Biochemist: The target is a DUF6894 domain-containing protein from Phenylobacterium: MARYFFHFGDTPRGVDVRGQELPDHNTARIEAVRLLGEVLRDKAGEFWDEQSMKLIITDEAGLMLFVLDVSAIEAPAVTRLRKGPRLID

The starting binder is a nanobody, numbered sequentially along its chain: QVQLVESGGGLVQAGGTLKLSCAASGSSLRLYNMAWYRQAPGKQRELVASITIFGSTDYADSVKGRFTISKDNAENTLYLRMNSLKPEDTAVYYCKATDSFFSPPKDYWGQGTQVTVSS

Here is the predicted structure of the unmutated complex.
């Protein structure tokens, strides 16, 4: 058993400041993937405000163990269409 | 984003039991860190109990052993079971949900439910 901390953002910000007791590193990274999947599902609209999400898992001493990074890129062609009826309209 | 409505407060004699509910709408509570706070007249709002998205709980020393926080994701409701109530527990009780997944973190509060414990 070890205590793992789950952080979101480019700099760690705790989702749970008390951490979670888990059996090992493999269990922790699987839980991280499950959590990320739930957030992407439930907050899909908000995801597009930042177009990225980074989940960082640390141990109790703050050592980074795993980083999960999801990002999206809007193609320039889509950006031109969204920006204006004047480009097209 | 999430709206919280507390209920279950009321007048109870010392030593009694109450169960507070915080019903959520607009979003699932699954991904929120949840807490109960209370505020007595003339005092600052204080943390009573908290539960994380991982189910880890914590309690203020003054209520430890008497109060139990729990979350029911199927009913989308947070609970506070209060046993062995004392006059000092008299306060307005508030539910809080915290979303920390995107910056900046956002807190959402209910309007509160009154708990009055008579001696």
């Amino acid at each position: 058993m070890a205590r793992y901390f789950f952080h979101f953002g480019d700099t760690p910000r705790g989702v749970d400041v008390r951490g979670q007791e888990l059996p090992d590193h493999n269990t922790a990274r699987i839980e991280a993937v499950r959590l990320l999947g739930e957030v992407l599902r439930d907050k899909a609209g908000e995801f597009w405000d930042e177009q990225s999400m980074k989940l960082i898992i640390t141990d109790e001493a703050g050592l980074m163990l795993f980083v999960l990074d999801v990002s999206a890129i809007e193609a320039p062609a889509v950006t031109r269409l969204r920006k204006g009826p004047r480009l097209i309209d | 984003q999430v709206q919280l409505v507390e209920s279950g407060g009321g007048l109870v004699q010392a030593g009694g039991t109450l169960k507070l509910s915080c019903a959520a709408s607009g979003s699932s509570l699954r991904l929120y860190n949840m807490a109960w706070y209370r505020q007595a007249p003339g005092k600052q709002r204080e943390l009573v109990a908290s539960i994380t998205i991982f189910g880890s709980t914590d309690y203020a020393d003054s209520v430890k052993g008497r109060f139990t926080i729990s979350k029911d994701n199927a009913e989308n409701t947070l609970y506070l079971r209060m046993n062995s109530l004392k006059p000092e527990d008299t306060a307005v009780y508030y539910c809080k949900a915290t979303d920390s997944f995107f910056s900046p973190p956002k807190d959402y509060w209910g309007q509160g439910t009154q708990v009055t414990v008579s001696s």

Every structure and binding outcome discussed here is computed rather than measured.

What happens with isoleucine in place of the binder's Phe101 and glutamate in place of Phe102?

Structural biologist: The design comes out behind in the prediction. These CDR3 rings lie against the target's Val39 and Lys43, with Phe101 also reaching Phe8, and Phe102 reaching Glu46, Phe47 and Met53. Afterward, the binder cannot be placed reliably. Losing hydrophobic surface may matter, but the two effects are inseparable. The start remains the working design.

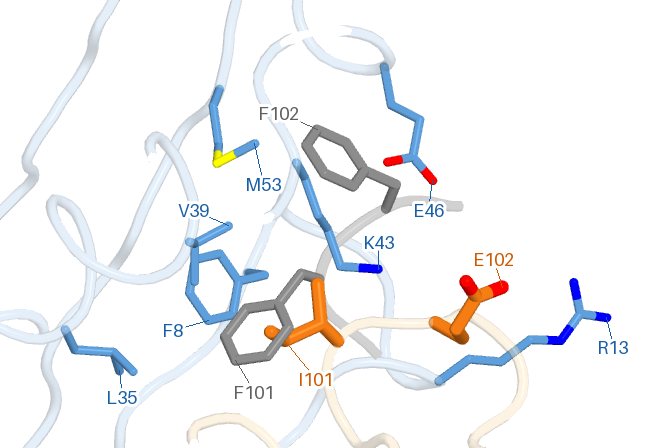
Isoleucine 101 and glutamate 102 near the target's Phe8, Val39 and Lys43, with old side chains gray, new ones orange and target residues blue. Only one of the repeated predictions is pictured each time, with dashes for its possible hydrogen bonds; the text counts only contacts that most of the models share.

Biochemist: And arginine in place of the binder's Phe54?

Structural biologist: The predicted effect is strongly negative. This CDR2 ring rests against the target's Phe6, Asp16, Gln20 and Leu35, whereas arginine yields no dependable pose. A charged group probably suits that partly hydrophobic patch poorly, even with an aspartate nearby.

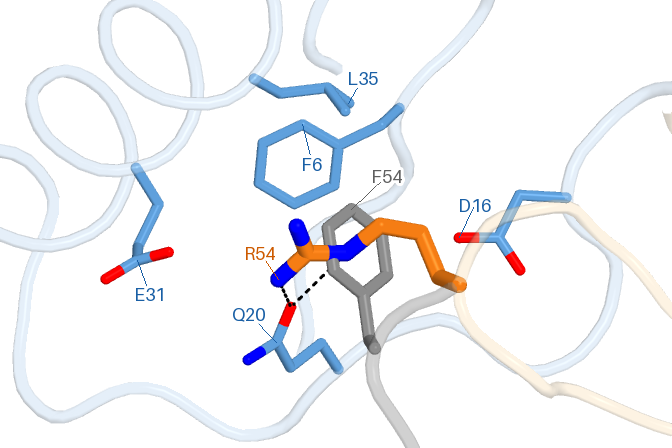
Arginine in place of Phe54, with the target's Phe6, Asp16, Gln20 and Leu35.

Biochemist: What about histidine in place of Thr52, also in CDR2?

Structural biologist: It comes out behind in the prediction. Threonine only grazes the target's Asp16 and Arg18, so its contacts explain little. With histidine the binder's position becomes uncertain, perhaps because the ring needs more room.

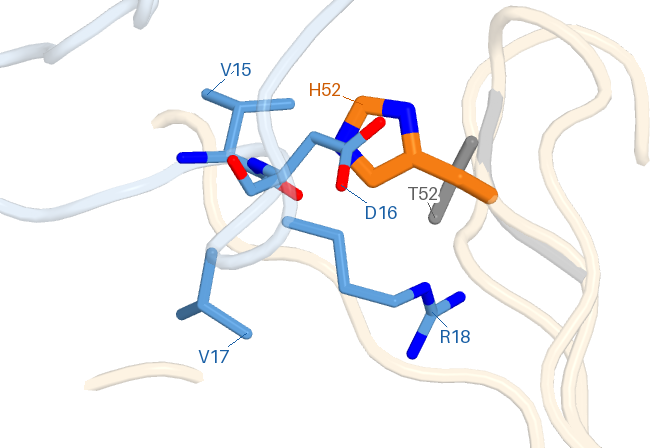
Histidine in place of Thr52, laid onto the earlier design's pose, near the target's Asp16 and Arg18.

Biochemist: How does glutamine in place of the binder's Arg30 fare?

Structural biologist: Far behind in the prediction. This CDR1 arginine forms a salt bridge with Glu38 on a target helix. Glutamine is polar but uncharged, and no convincing complex emerges, which suggests the charge pairing matters.

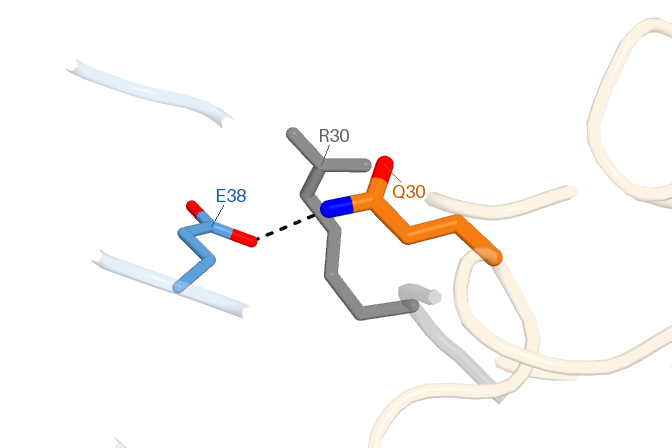
Glutamine in place of Arg30, with the target's Glu38.

Biochemist: Suppose CDR2 has glutamate in place of Asp58.

Structural biologist: The predicted effect is neutral. Both acids lie against the target's Arg18, so the extra length seems to add little. The working design keeps aspartate.

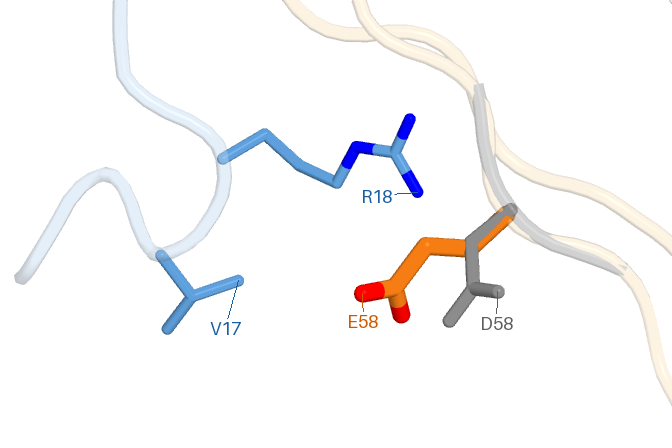
Glutamate in place of Asp58 near the target's Val17 and Arg18, with the old binder laid onto the new pose.

Biochemist: What of asparagine in place of the binder's Arg30, together with alanine in place of Ser56?

Structural biologist: That design comes out far behind in the prediction, without a trustworthy pose. Asparagine cannot form the salt bridge to the target's Glu38, which could be explanation enough, given the glutamine result. Ser56, in CDR2, makes a backbone hydrogen bond with the target's Arg18. Alanine could in principle keep it, and its own effect is unknown.

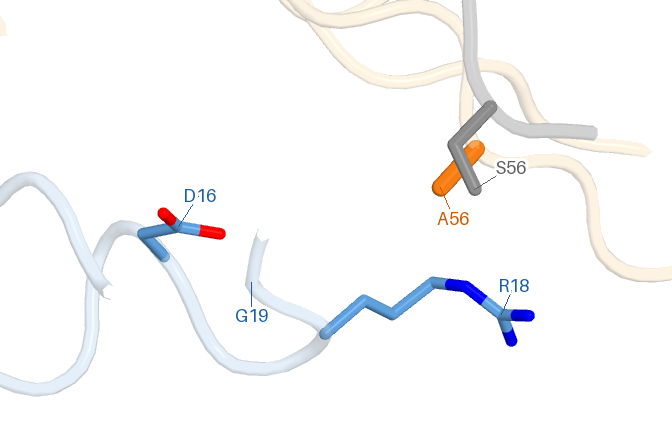
Alanine in place of Ser56, with the target's Asp16, Arg18 and Gly19.

Biochemist: And methionine in place of Asn33 in CDR1, with alanine in place of Ser50 in CDR2?

Structural biologist: The predicted effect is negative. Asn33 has no consistent target contact, and methionine merely brushes the target's Val15. Alanine gives up Ser50's hydrogen bond to the target's Arg18, and the binder's Ser56 loses its backbone bond to that arginine too. A looser hold on Arg18 is a plausible cause, though neither replacement is isolated.

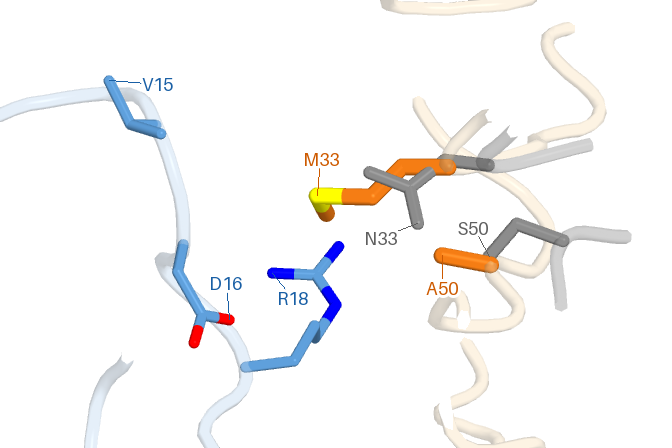
Methionine 33 and alanine 50, with the target's Val15, Asp16 and Arg18.

Biochemist: What if alanine in place of the binder's Ser50 comes with glycine in place of Asp99?

Structural biologist: The pair comes out well behind in the prediction, and the binding arrangement is unresolved. Asp99, in CDR3, sits against the target's Lys43 and forms a salt bridge with it. Glycine removes that charge and may loosen the loop, while alanine lacks the hydroxyl that bonds to Arg18. Either loss could contribute.

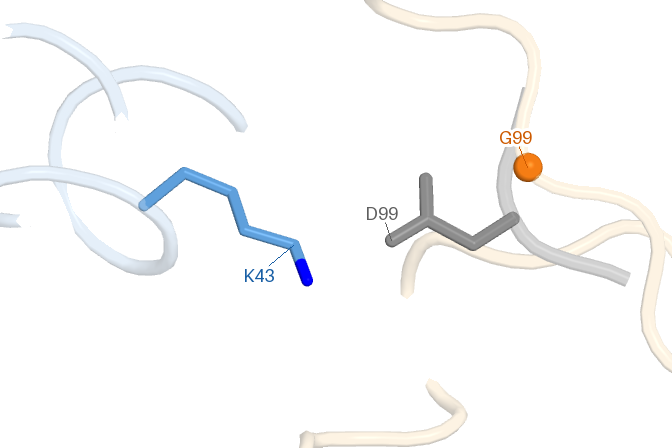
Glycine in place of Asp99, with the target's Lys43.

Biochemist: How about serine in place of the binder's Asp58 and lysine in place of Phe101?

Structural biologist: Here the predicted effect is large and negative, with no credible pose. Serine removes an acid beside the target's Arg18. Lysine puts a positive charge where a ring meets the target's Phe8, Val39 and Lys43. That looks chemically unfavorable, but the blame cannot be divided.

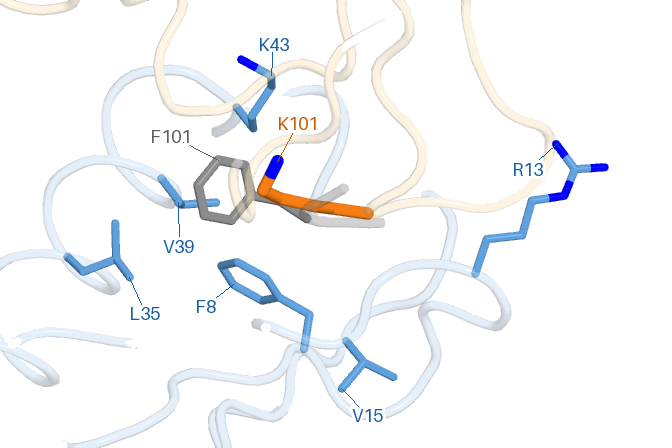
Lysine in place of Phe101, with the target's Phe8, Val39 and Lys43.

Biochemist: What does serine in place of Leu31 do in CDR1?

Structural biologist: It puts the design far behind in the prediction. Leucine nestles against the target's helical residues Glu38, Val39, Asp42 and Lys43, whereas with serine the binder finds no clear position. A small polar group probably cannot reproduce leucine's fit.

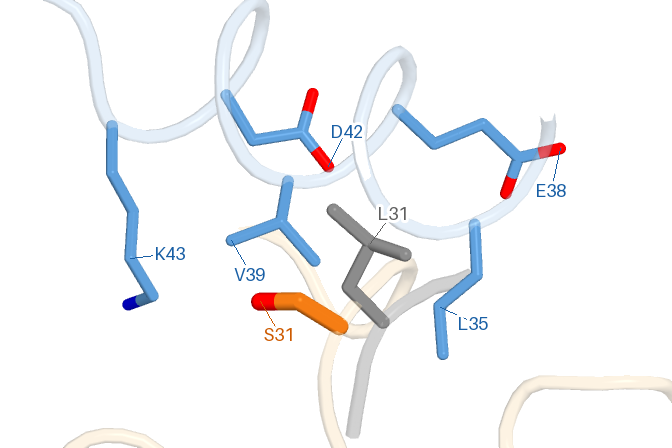
Serine in place of Leu31, with the target's Glu38, Val39, Asp42 and Lys43.

Biochemist: And arginine in place of the binder's Phe54, plus tyrosine in place of Phe102?

Structural biologist: The predicted effect is heavily negative, and the pose is unreliable. Arginine alone already does comparable harm, presumably by disturbing the contact with the target's Phe6 and Leu35. So this says little about adding a hydroxyl to the ring beside the target's Glu46 and Phe47.

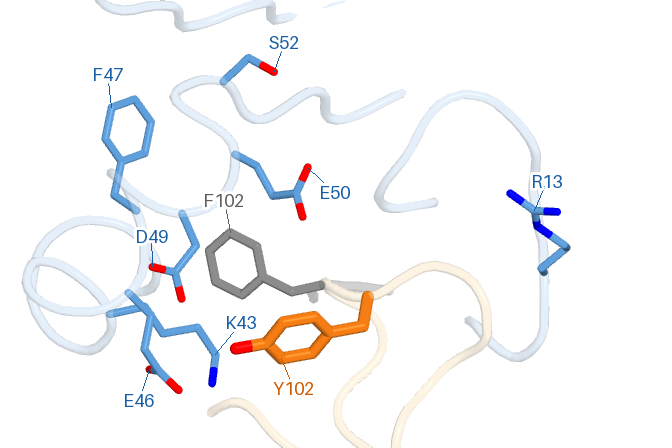
Tyrosine in place of Phe102, with the target's Lys43, Glu46 and Phe47.

Biochemist: What happens with methionine in place of the binder's Phe102?

Structural biologist: It comes out ahead in the prediction and becomes the working design. Phenylalanine lies against the target's Val39, Lys43, Glu46, Phe47 and Met53, while methionine only skims Phe8 and Lys43. Elsewhere, the binder's Ser100 gains contact with the target's Val15, and Leu31 loses touch with Lys43. The contacts at 102 do not explain the gain; perhaps a flexible side chain lets CDR3 settle differently.

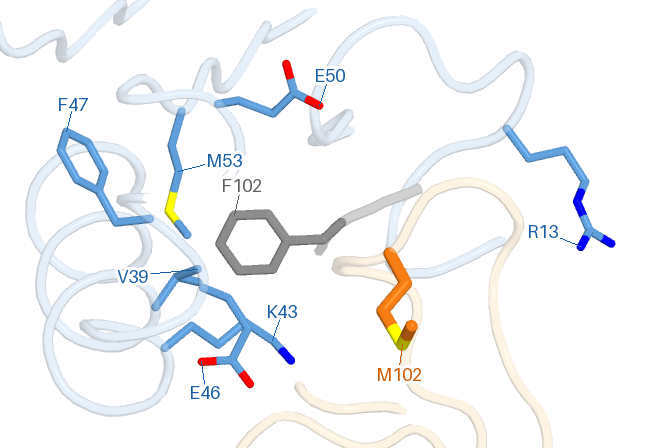
Methionine in place of Phe102, with the target's Val39, Lys43, Glu46, Phe47 and Met53.

Biochemist: With Met102 carried forward, what does glutamate in place of Asp58 do?

Structural biologist: It comes out level in the prediction. Aspartate now scarcely reaches the target's Arg18, while glutamate lies against it and forms a salt bridge. An added salt bridge evidently need not improve a design, possibly because pairing charges costs them favorable contact with water. Asp58 stays.

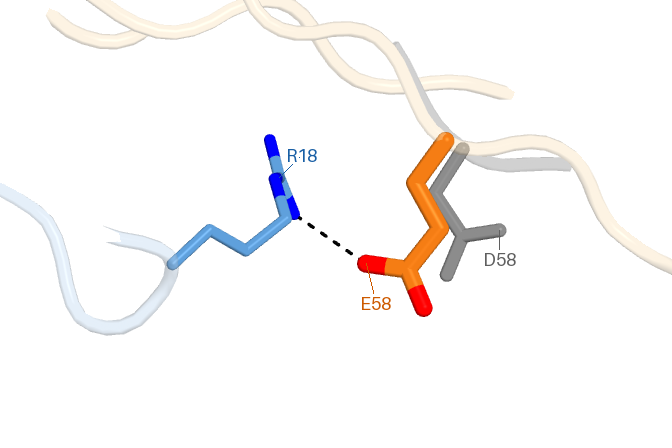
Glutamate in place of Asp58, with the target's Arg18.

Biochemist: What about phenylalanine in place of both Arg30 and Ser100 in the binder?

Structural biologist: The design falls far behind in the prediction, and its placement is doubtful. Arg30 sits near the target's like-charged Arg41, but removing it also sacrifices the Glu38 salt bridge, as in the other designs lacking it. A ring at 100 might also crowd the target's Val15, which serine touches. The two effects cannot be separated.

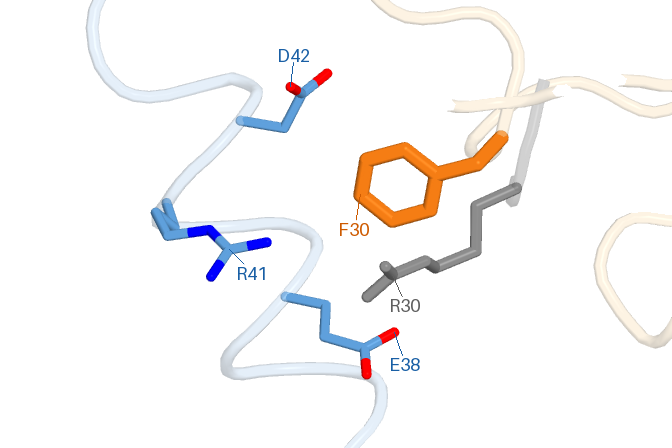
Phenylalanine in place of Arg30, with the target's Glu38, Arg41 and Asp42.

Biochemist: And methionine in place of the binder's Leu31?

Structural biologist: The predicted effect is sharply negative. Leucine fits against the target's Glu38, Val39 and Asp42, and methionine gives no settled pose. Since both serine and a hydrophobic residue of similar size fare badly, leucine's branched shape seems to matter.

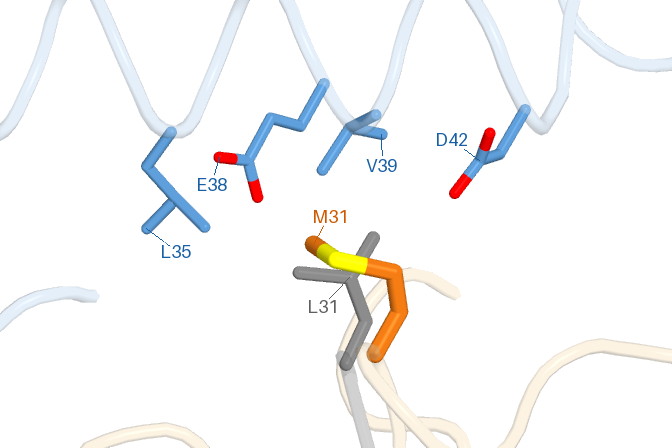
Methionine in place of Leu31, with the target's Leu35, Glu38, Val39 and Asp42.

Biochemist: How does aspartate in place of the binder's Ser56 fare?

Structural biologist: It comes out a long way behind in the prediction, with no dependable complex. In the working design, serine hydrogen bonds to the target's Arg18 through both backbone and side chain. An acid might seem a natural partner for arginine, but it may upset that geometry or be repelled by the target's Asp16.

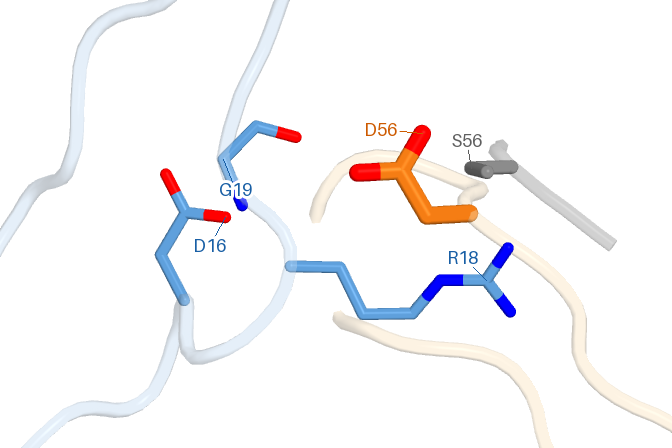
Aspartate in place of Ser56, with the target's Asp16, Arg18 and Gly19.

Biochemist: What about aspartate in place of Ser50 and alanine in place of Ile51, both in CDR2?

Structural biologist: The predicted effect is positive, and this becomes the working design. Serine's hydrogen bond to the target's Arg18 gives way to a salt bridge. Ile51 only grazes that arginine, and alanine makes no lasting target contact. The new charge pair is an appealing explanation, but the replacements come together, so neither earns the credit alone.

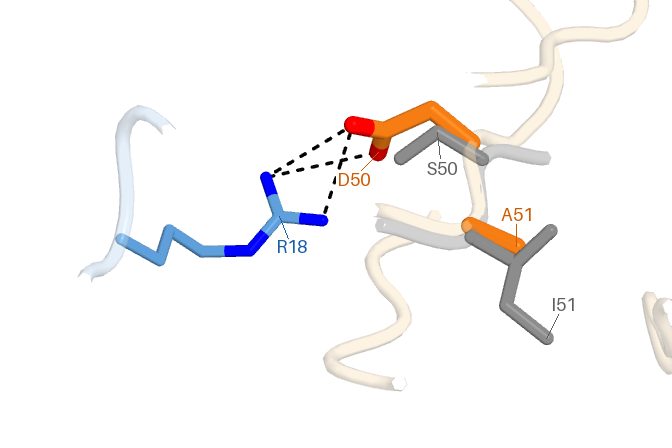
Aspartate 50 and alanine 51, with the target's Arg18.

Biochemist: And leucine in place of the binder's Phe101?

Structural biologist: That design comes out far behind in the prediction. The ring now touches the target's Phe8, Val15, Leu35, Val39 and Lys43, and with leucine the binder cannot be positioned with confidence. This largely hydrophobic site probably needs a broad, flat side chain, which also fits the designs containing isoleucine or lysine here. Phe101 stays.

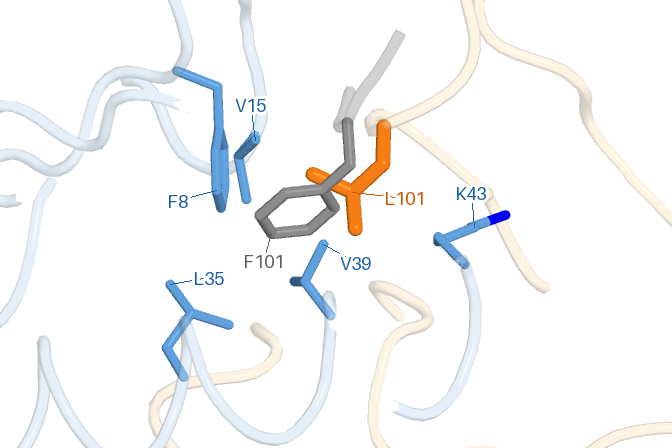
Leucine in place of Phe101, with the target's Phe8, Val15, Leu35, Val39 and Lys43.

Biochemist: Which design is best overall?

Structural biologist: The one carrying Asp50, Ala51 and Met102. It comes out far ahead of the start in the prediction, with a confidently modelled interface: QVQLVESGGGLVQAGGTLKLSCAASGSSLRLYNMAWYRQAPGKQRELVADATIFGSTDYADSVKGRFTISKDNAENTLYLRMNSLKPEDTAVYYCKATDSFMSPPKDYWGQGTQVTVSS

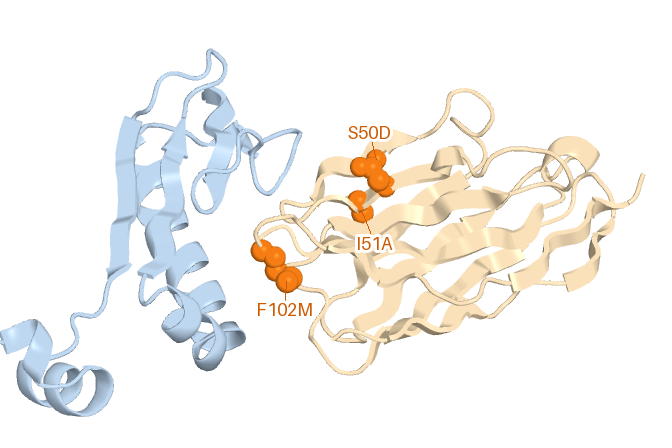
The whole final complex, with the target pale blue, the binder pale orange and side chains that differ from the start as orange spheres.

Biochemist: So what does this target want from a binder?

Structural biologist: The predictions favor hydrophobic side chains of particular shapes, supported by well-placed charges. The binder's Phe54 covers the target's Phe6 and Leu35, Phe101 meets Phe8, Leu35 and Val39, and branched Leu31 fits against the helix around Val39. Arg30 supplies a positive partner for the target's Glu38, and Asp99 a negative one for Lys43, although Asp99 is never changed alone.

Along the target's loop, they favor small polar residues. The binder's Asn33 hydrogen bonds to the backbone of Val15, Thr52 to Asp16, and Ser56 to Arg18, which also pairs with Asp50 in the design containing Ala51. Ile53 and Ser100 add contact with the target's Val15. At binder position 102, methionine is preferred to phenylalanine despite touching less, and either acid serves at 58.

The predictions argue against removing the charge at binder position 30, putting arginine at 54, histidine at 52 or aspartate at 56, and treating hydrophobic residues as interchangeable at 31 or 101.